# Mutating a minibinder against segregation and condensation protein B

The target was segregation and condensation protein B from Lactobacillaceae.

Target sequence: MNAISQIEALLFVAGEDGLSAAELAKLTDYEKGAIPGLVDELWQKLNDAEGPLTIRSADGRYVLVTKPAYGKLVSKYFDLPVNSKLTQPQLETLVIVAYQQPITRVEIDQIRGVRSAGTLQKLQLHQLIEAVGRKEEVGRPILYGTTPDFLDYFGLGSLADLPELPDIRDVILSDEQRDELALFDEIDEEGDTVHDENEDEQNEVASQKRNDLNLEDKDDE

Starting minibinder sequence: MSEKERRLAELRRESREQARKLADYLEKLREKGGPPTPEEFEEMLRLMAEVISIIEKIIEVLR

Co-folded model of the target and the binder:
């Protein structure tokens, strides 16, 4: 195995977390000082090839990523419902945002009784929530709201289709709702750190053991 | 300590439990694969409504 192939394999396995030069050196038994040059050789190999991959350096880590030309294609993958796994804290927070938007992180923390910065960052990465403004108060905290992708995730035609407490009706996703979603979409359209201690990272370990990989054999349409 | 704090702790525990049920159901749908049936979609909305019902109670206590 040559050094370039070892680094490529390691970056592939590391996924979005990536690896630092120190970690790559330890895993490959090359000198740490040699790692940047080897990564540059890999970067050139990937960019000279017709393939879809390249390397990004961020936060002291090297990450194997797709080239920008594939951005729209990759976005379609993340729009598939089966690949959008949300944890219990993320779902709780998402429901709060959906019903109480526009809302700040502190207001969400007050409702949940725990810190929500990590869950909000994950929901933003899933493109289910977004910043919709800033509250007029000291610090001008960000106000969050849901995105059109939130509606797609739950199969809703509009925010008005969310269950209401006094008159909660069963809502069945139908072809008519999907058509009306396309027509009624004028609300918007045409716009991280993980420090929660007792809420979700242990859940991620459990999900990794059995359900962590979303490489599924389910059929898409 | 206070009655309000005890009520909030109870409601927050209930909210987490209901959100976990919603998460488990979504995971079941994901493992099954394919689009949800109308009955599965209806159950998902019912579980979501249960979560928001508890959240509304929490908001009322916080007022």
């Amino acid at each position: 195995m040559n050094a370039i192939s070892q680094i490529e394999a390691l970056l592939f396995v590391a996924g979005e977390d990536g690896l630092s030069a120190a970690e790559l050196a330890k895993l490959t038994d090359y000198e740490k000082g040699a790692i940047p040059g080897l990564v540059d050789e890999l970067w050139q190999k990937l960019n000279d090839a017709e393939g879809p991959l390249t390397i990004r350096s961020a936060d002291g880590r090297y990450v194997l990523v797709t080239k920008p030309a594939y951005g729209k294609l990759v976005s379609k993958y993340f729009d598939l419902p089966v690949n959008s796994k949300l944890t219990q804290p993320q779902l709780e927070t998402l429901v709060i945002v959906a019903y109480q938007q526009p809302i700040t992180r502190v207001e969400i923390d007050q409702i949940r009784g725990v810190r929500s910065a990590g869950t909000l960052q994950k929901l933003q990465l899933h493109q289910l929530i977004e910043a919709v403004g800033r509250k007029e108060e000291v610090g001008r905290p960000i106000l969050y709201g849901t995105t059109p992708d939130f509606l797609d995730y739950f199969g809703l035609g509009s925010l008005a289709d969310l269950p209401e407490l006094p008159d909660i009706r069963d809502v069945i996703l139908s072809d008519e709702q999907r058509d009306e979603l396309a027509l009624f979409d004028e609300i918007d359209e045409e716009g991280d750190t993980v420090h929660d201690e007792n809420e979700d990272e242990q859940n991620e370990v459990a999900s990794q053991k059995r359900n962590d990989l979303n490489l599924e054999d389910k059929d898409d349409e | 300590m206070s009655e309000k704090e005890r009520r909030l702790a109870e409601l927050r525990r209930e909210s987490r439990e209901q959100a976990r049920k919603l998460a488990d159901y979504l995971e079941k749908l994901r493992e099954k694969g394919g689009p949800p049936t109308p009955e599965e979609f209806e159950e998902m909305l019912r579980l979501m409504a249960e979560v928001i019902s508890i959240i509304e109670k929490i908001i009322e206590v916080l007022r």

All structures and binding outcomes described here were predicted computationally, not measured.

## F41I

Phe41, in the binder's second helix, lay against target Gly155. Replacing it with isoleucine was expected to hurt, so the starting sequence remained the working design. Ile41 only grazed target Phe154 and Gly155, although the binder shifted and made new contacts through Leu45 and Met48. The shorter, branched side chain probably could not cover this patch as a flat ring did.

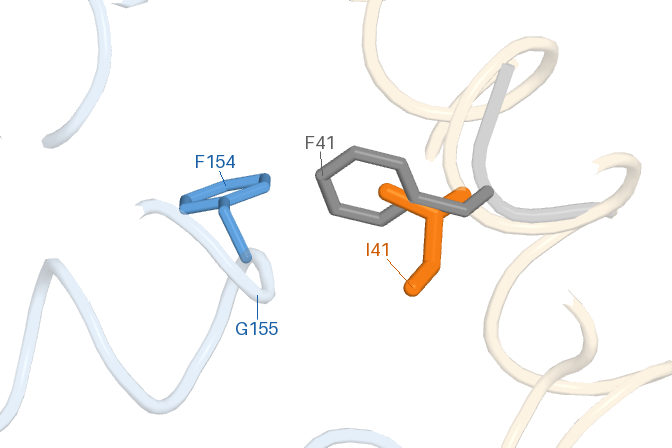
F41I beside target Phe154 and Gly155, with the old side chain in gray, the new one in orange and target residues in blue. Each close-up shows one of several predicted models, with close polar atoms joined by dashes; only those that persist from model to model count as bonds in the text.

## I55M

Binder Ile55, also in the second helix, touched target Ile96. With methionine there, the variant was expected to be a much weaker binder. Met55 reached target Gln100 and Ile111 as well as Ile96, but the binder moved and its Arg20 lost target Gln88. Touching more residues need not mean fitting better: the compact isoleucine may have suited this space more than a long, flexible chain.

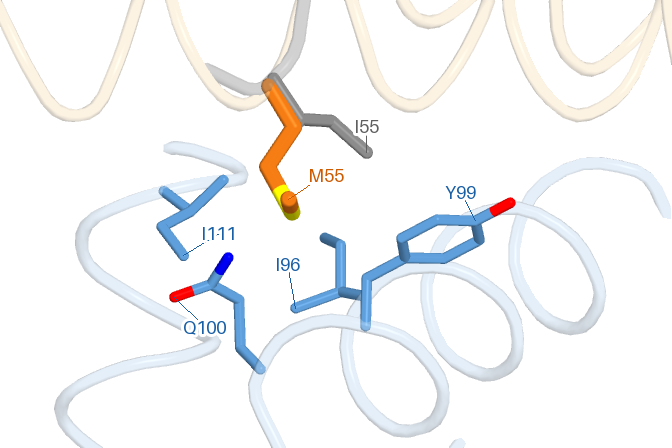
I55M among target Ile96, Tyr99, Gln100 and Ile111.

## R20M

In the binder's first helix, Arg20 rested on target Gln88. The calculation was indifferent to methionine here, and arginine stayed. Met20 kept the same partner, which suggests that the contact relied on the length of the side chain more than on its charge.

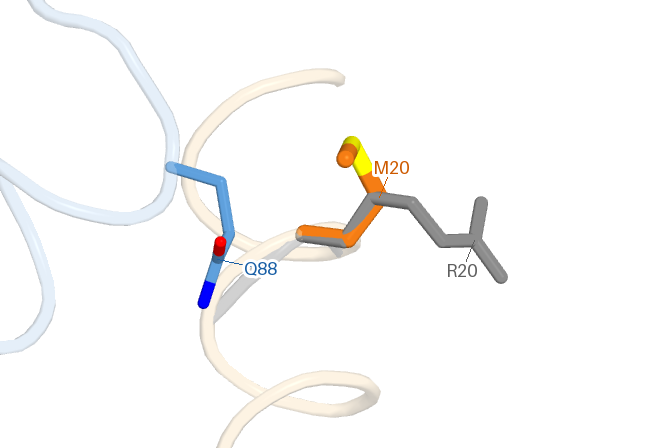
R20M next to target Gln88.

## S53V

Ser53, in the binder's second helix, made only glancing contact with target Leu165. A change to valine was expected to help, and this variant became the working design. Val53 settled against target Pro166, while binder Ile55 gained a contact with target Ile111. A nonpolar side chain probably matched this hydrophobic stretch of target loop better than a small hydroxyl group did.

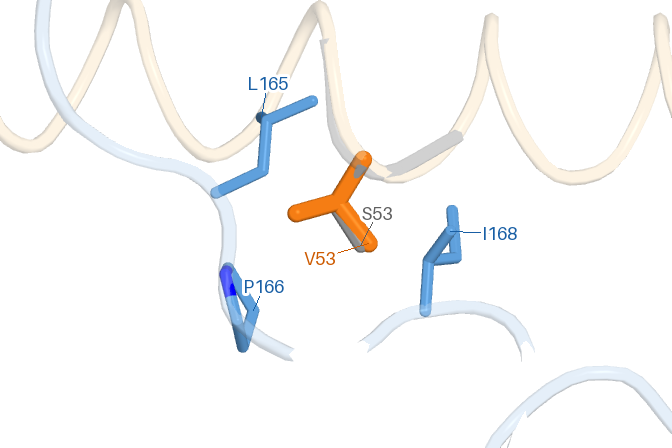
S53V with target Leu165, Pro166 and Ile168.

## E56D

Binder Glu56 formed a hydrogen bond to target Gln100 and touched target Leu165 and Ile168. Shortening it to aspartate was expected neither to help nor to hurt, and the mutation was not kept. Of those partners, Asp56 retained only Leu165. The hydrogen bond may have been worth little, as is common when water can satisfy the same groups.

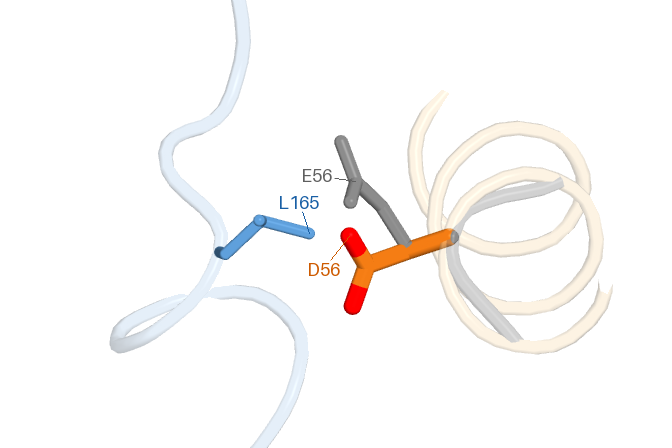
E56D alongside target Leu165.

## I52L

Ile52, midway along the binder's second helix, met target Val95, Tyr99 and Leu165. Its isomer leucine was strongly disfavored by the calculation. Leu52 kept only Tyr99, and binder Ile55 came away from target Ile111. Since size and hydrophobicity hardly changed, shape was the likely cause: moving the branch outward may have disturbed how the helix sat.

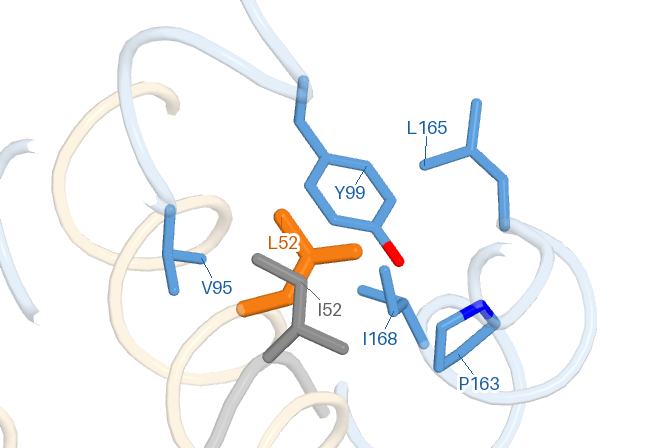
I52L amid target Val95, Tyr99, Pro163, Leu165 and Ile168.

## L26F

Leu26, in the binder's first helix, contacted target Leu91. The phenylalanine variant was expected to bind about as well as the working design, which stayed as it was. The ring added target Tyr153 and Phe154, and contacts rearranged around binder Phe41 and Leu45. There seemed to be room for a larger residue, but no clear reward for filling it.

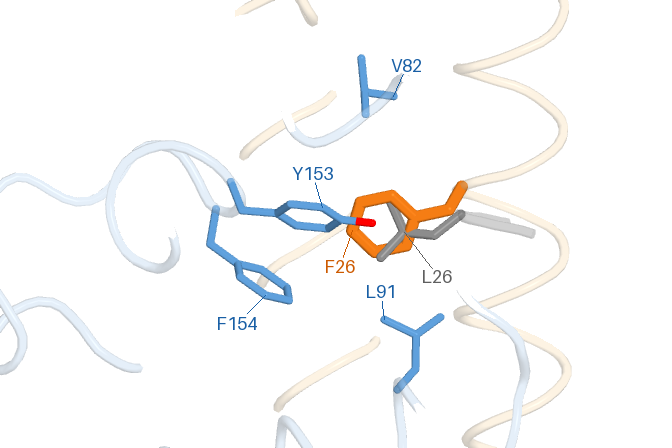
L26F with target Val82, Leu91, Tyr153 and Phe154.

## R12E

Arg12, in the binder's first helix, made hydrogen bonds to the backbone of target Gln110 and Ile111 and lay along target Arg112 and Gly113. Reversing its charge with glutamate was expected to hurt badly. The variant could not be placed reliably on the target, so its contacts were unknown. Arginine can donate hydrogen bonds to the carbonyl oxygens exposed at the end of a helix, whereas glutamate would probably be repelled by them.

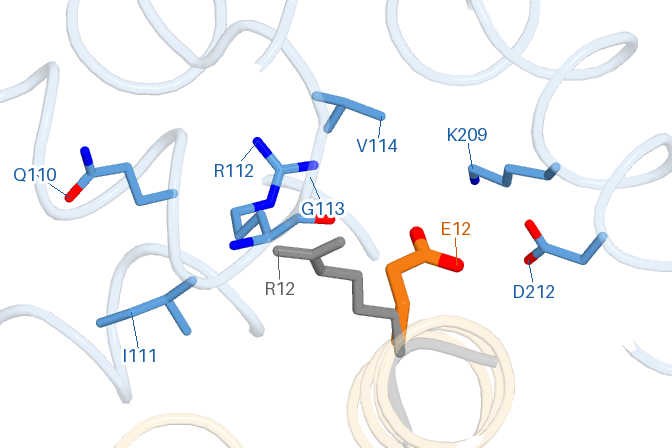
The R12E variant laid onto the earlier design's pose, near target Gln110, Ile111, Arg112 and Gly113.

## R16Y

One turn along, binder Arg16 formed a hydrogen bond to the backbone of target Arg112. Tyrosine in its place was expected to give a weaker binder. Tyr16 touched target Gln88 and Val205, with a backbone-mediated hydrogen bond to Gln88. These contacts apparently did not make up for removing a positive charge from the end of the target helix.

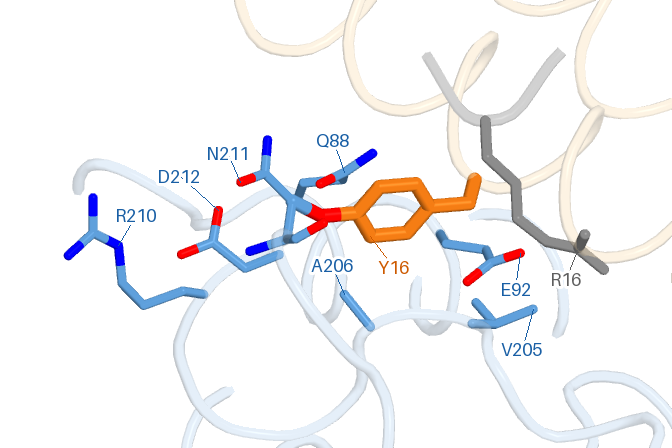
R16Y near target Gln88, Glu92 and Val205.

## M44L

Met44, in the binder's second helix, pressed against target Phe154. Leucine at this position was strongly disfavored by the calculation. Leu44 still touched Phe154 after the binder shifted, so the contacts alone did not explain the loss. Methionine's longer reach, or the interaction of its sulfur with an aromatic ring, may have mattered.

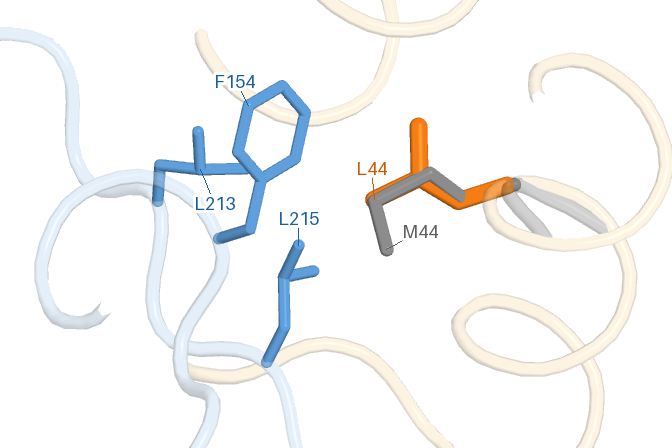
M44L beside target Phe154, Leu213 and Leu215.

## V53Y

Binder Val53, which lay against target Pro166, was next changed to tyrosine. Predicted binding was essentially unchanged, and valine was retained. Tyr53 contacted target Leu165 and Val171 instead, while binder Met48 picked up target Tyr99. Taken with S53V, this suggested that the position benefited from more nonpolar surface than serine offered, without demanding one shape.

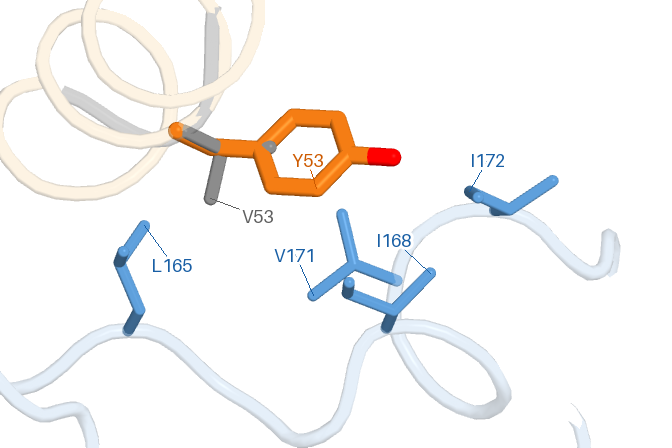
V53Y with target Leu165, Ile168, Val171 and Ile172.

## E10I

Glu10, in the binder's first helix, had no consistent partner on the target. Isoleucine there was expected to make little difference and was not carried forward. Ile10 reached Phe184 in the target's acidic C-terminal region. A hydrophobic contact outside the main interface apparently added little.

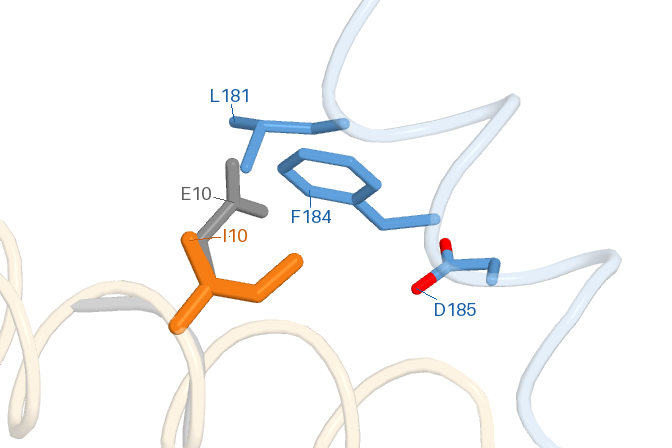
E10I near target Leu181, Phe184 and Asp185.

## I52F

Binder Ile52, still in contact with target Val95, Tyr99 and Leu165, was enlarged to phenylalanine. This variant was expected to be a far weaker binder. Phe52 kept the same partners, but binder Ile55 traded target Ile111 for Val95, and binder Phe41 lost target Leu156. The bulky ring may have pushed the helix into a poorer position.

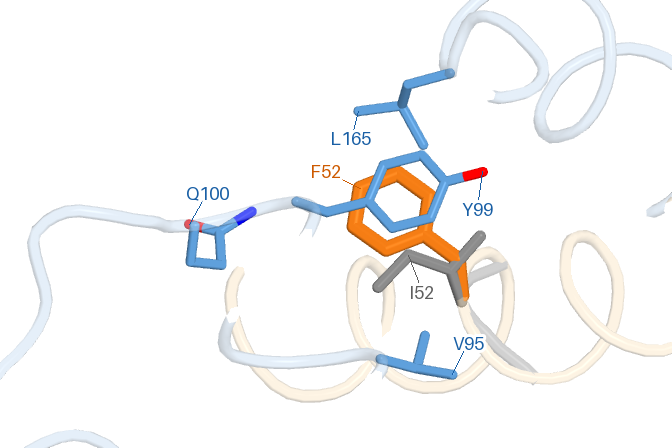
I52F among target Val95, Tyr99, Gln100 and Leu165.

## E5Y

Near the binder's N terminus, Glu5 made no lasting contact with the target. Its replacement by tyrosine was heavily disfavored by the calculation. Tyr5 found no regular partner either, leaving the result unexplained by contacts. Glutamate often stabilizes the start of a helix, so an effect on the binder itself was one possibility.

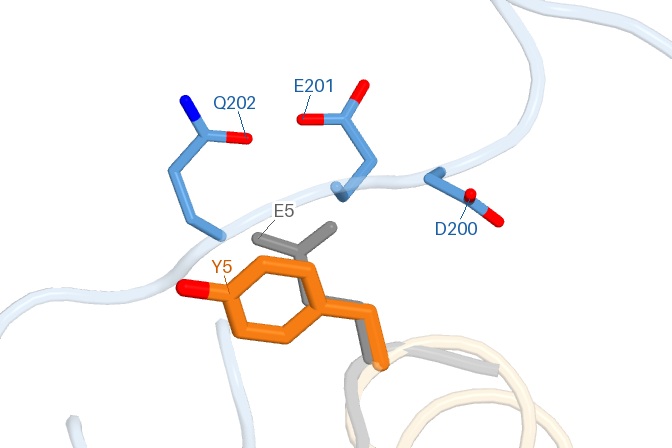
E5Y with target Asp200, Glu201 and Gln202.

## R63Y

The binder's C-terminal residue, Arg63, sat close to another positive charge, target Arg169. Changing it to tyrosine was expected to hurt considerably. Tyr63 merely brushed target Leu181, and the contacts gave no clear reason for the loss. The target's C-terminal region is rich in acidic residues, so a positive charge may have been useful overall despite one repulsive neighbor.

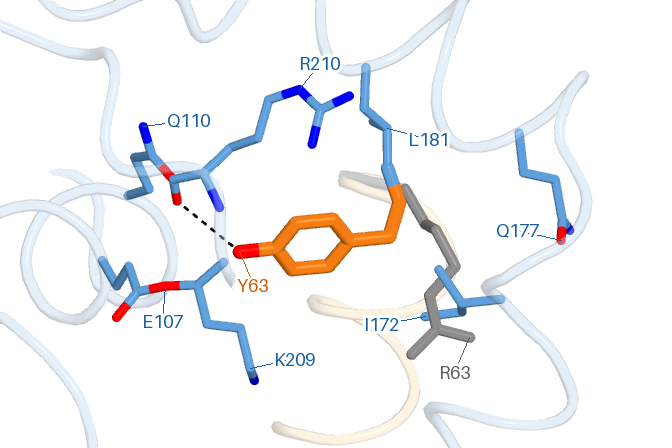
R63Y with target residues including Glu107, Gln110, Ile172 and Leu181.

## F41Y

In the working design, binder Phe41 touched target Gly155 and Leu156. The tyrosine variant was expected to be a stronger binder, and the working design became S53V+F41Y. Tyr41 lay across target Phe154 and Gly155. Binder Leu45 took over target Leu156, and binder Met48 gained target Val95 and Tyr99. Together with F41I, this pointed to a preference for an aromatic ring. No hydrogen bond to the target appeared, so the benefit may have come from the adjusted packing.

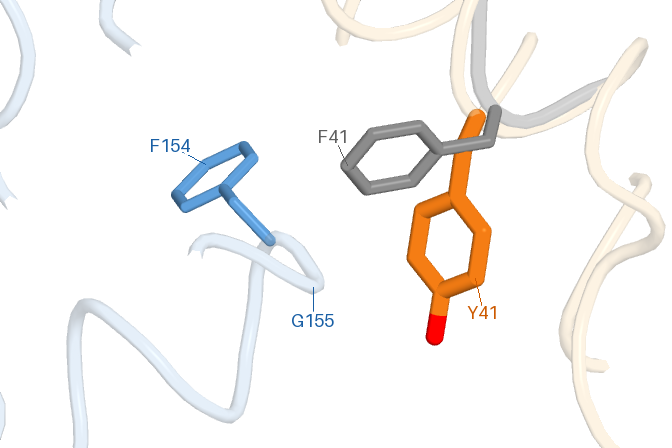
F41Y beside target Phe154 and Gly155.

## A23N

Ala23, in the binder's first helix, sat against target Gln88. Asparagine was disfavored by the calculation, and alanine stayed. Asn23 formed a hydrogen bond to the backbone of target Leu86 and touched target Leu91, while binder Glu27 gained a salt bridge to target Lys85. However, binder Arg20, Tyr41 and Leu45 lost target Gln88, Phe154 and Leu156, respectively. The new polar interactions probably did not repay the packing given up.

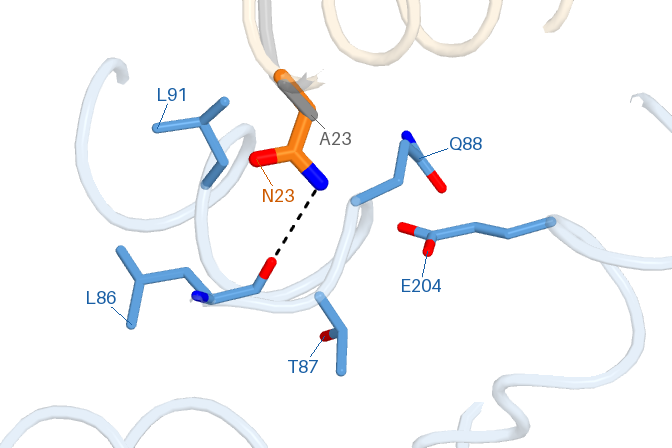
A23N near target Leu86, Thr87, Gln88 and Leu91.

## I52G

Binder Ile52 now contacted target Val95 and Tyr99, and mutation to glycine removed its side chain altogether. The calculation favored this change, and it joined the working design. Gly52 only skimmed target Val95, Tyr99 and Leu165. As the binder shifted, its Arg30, Met48 and Val53 gained target Val82, Phe150 and Pro166, respectively, though its Ile55 lost target Ile111.

Glycine usually destabilizes a helix, so something presumably offset that cost. Given the leucine and phenylalanine results, the likeliest reading was a crowded spot where isoleucine was tolerable, but where removing the side chain let the neighbors fit better.

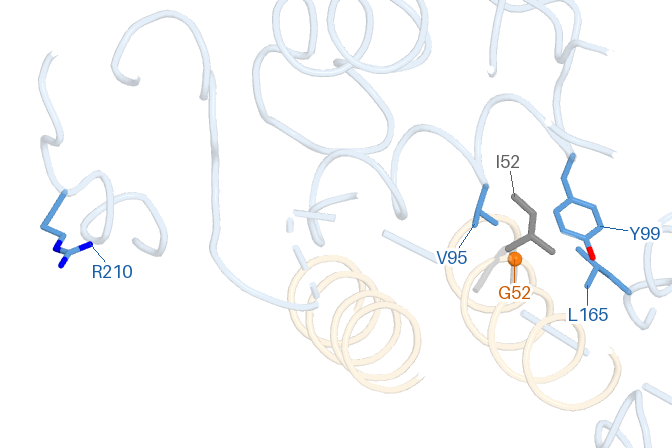
I52G with target Val95, Tyr99, Leu165 and Arg210.

## S53V+F41Y+I52G

The best design overall carried S53V+F41Y+I52G. It was expected to be a much stronger binder than the starting sequence, and its interface was predicted with confidence.

Final sequence: MSEKERRLAELRRESREQARKLADYLEKLREKGGPPTPEEYEEMLRLMAEVGVIIEKIIEVLR

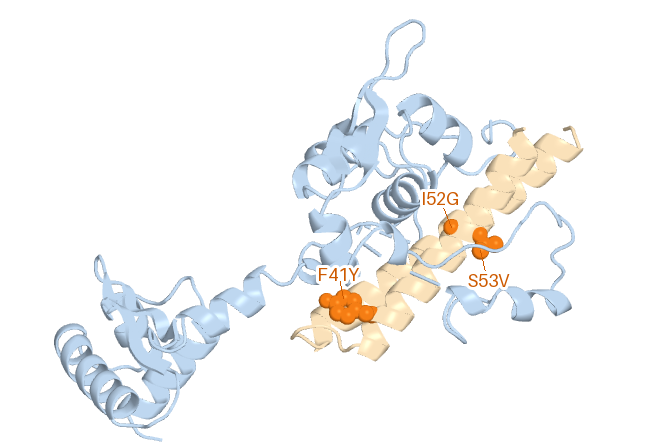
The whole final complex, with the target in pale blue, the binder in pale orange and the side chains that differ from the start as orange spheres.

## What the predictions favored for this target

The binder's second helix carried the hydrophobic core of the modelled interface. Its Tyr41, Met44, Leu45 and Met48 gathered around target Phe154, while its Val51, Ile55, Ile58, Ile59 and Leu62 covered target Val95, Ile96 and Ile111. Along this helix, the predictions favored an aromatic ring at 41, preferably tyrosine, with methionine at 44 and isoleucine at 55. Glycine fared best of the residues tried at 52, and either valine or tyrosine suited 53.

The first helix supplied most of the hydrogen bonds: binder Arg12 to the backbone of target Gln110 and Ile111, binder Ser15 to target Glu92, and binder Arg30 to the backbone of target Val82. Of these, only Arg12 was varied, and it was strongly preferred over glutamate. The calculation also favored keeping binder Arg16 and the small Ala23, whereas positions 10, 20, 26 and 56 tolerated the substitutions tried.

The predictions argued most strongly against a negative charge at binder position 12, leucine or phenylalanine at 52, and the seemingly mild swaps M44L and I55M. They were similarly unfavorable to tyrosine in place of the peripheral Glu5 or Arg63, for less evident reasons. Overall, they favored side chains that appeared to let the whole binder sit well, even when an alternative made more contacts of its own.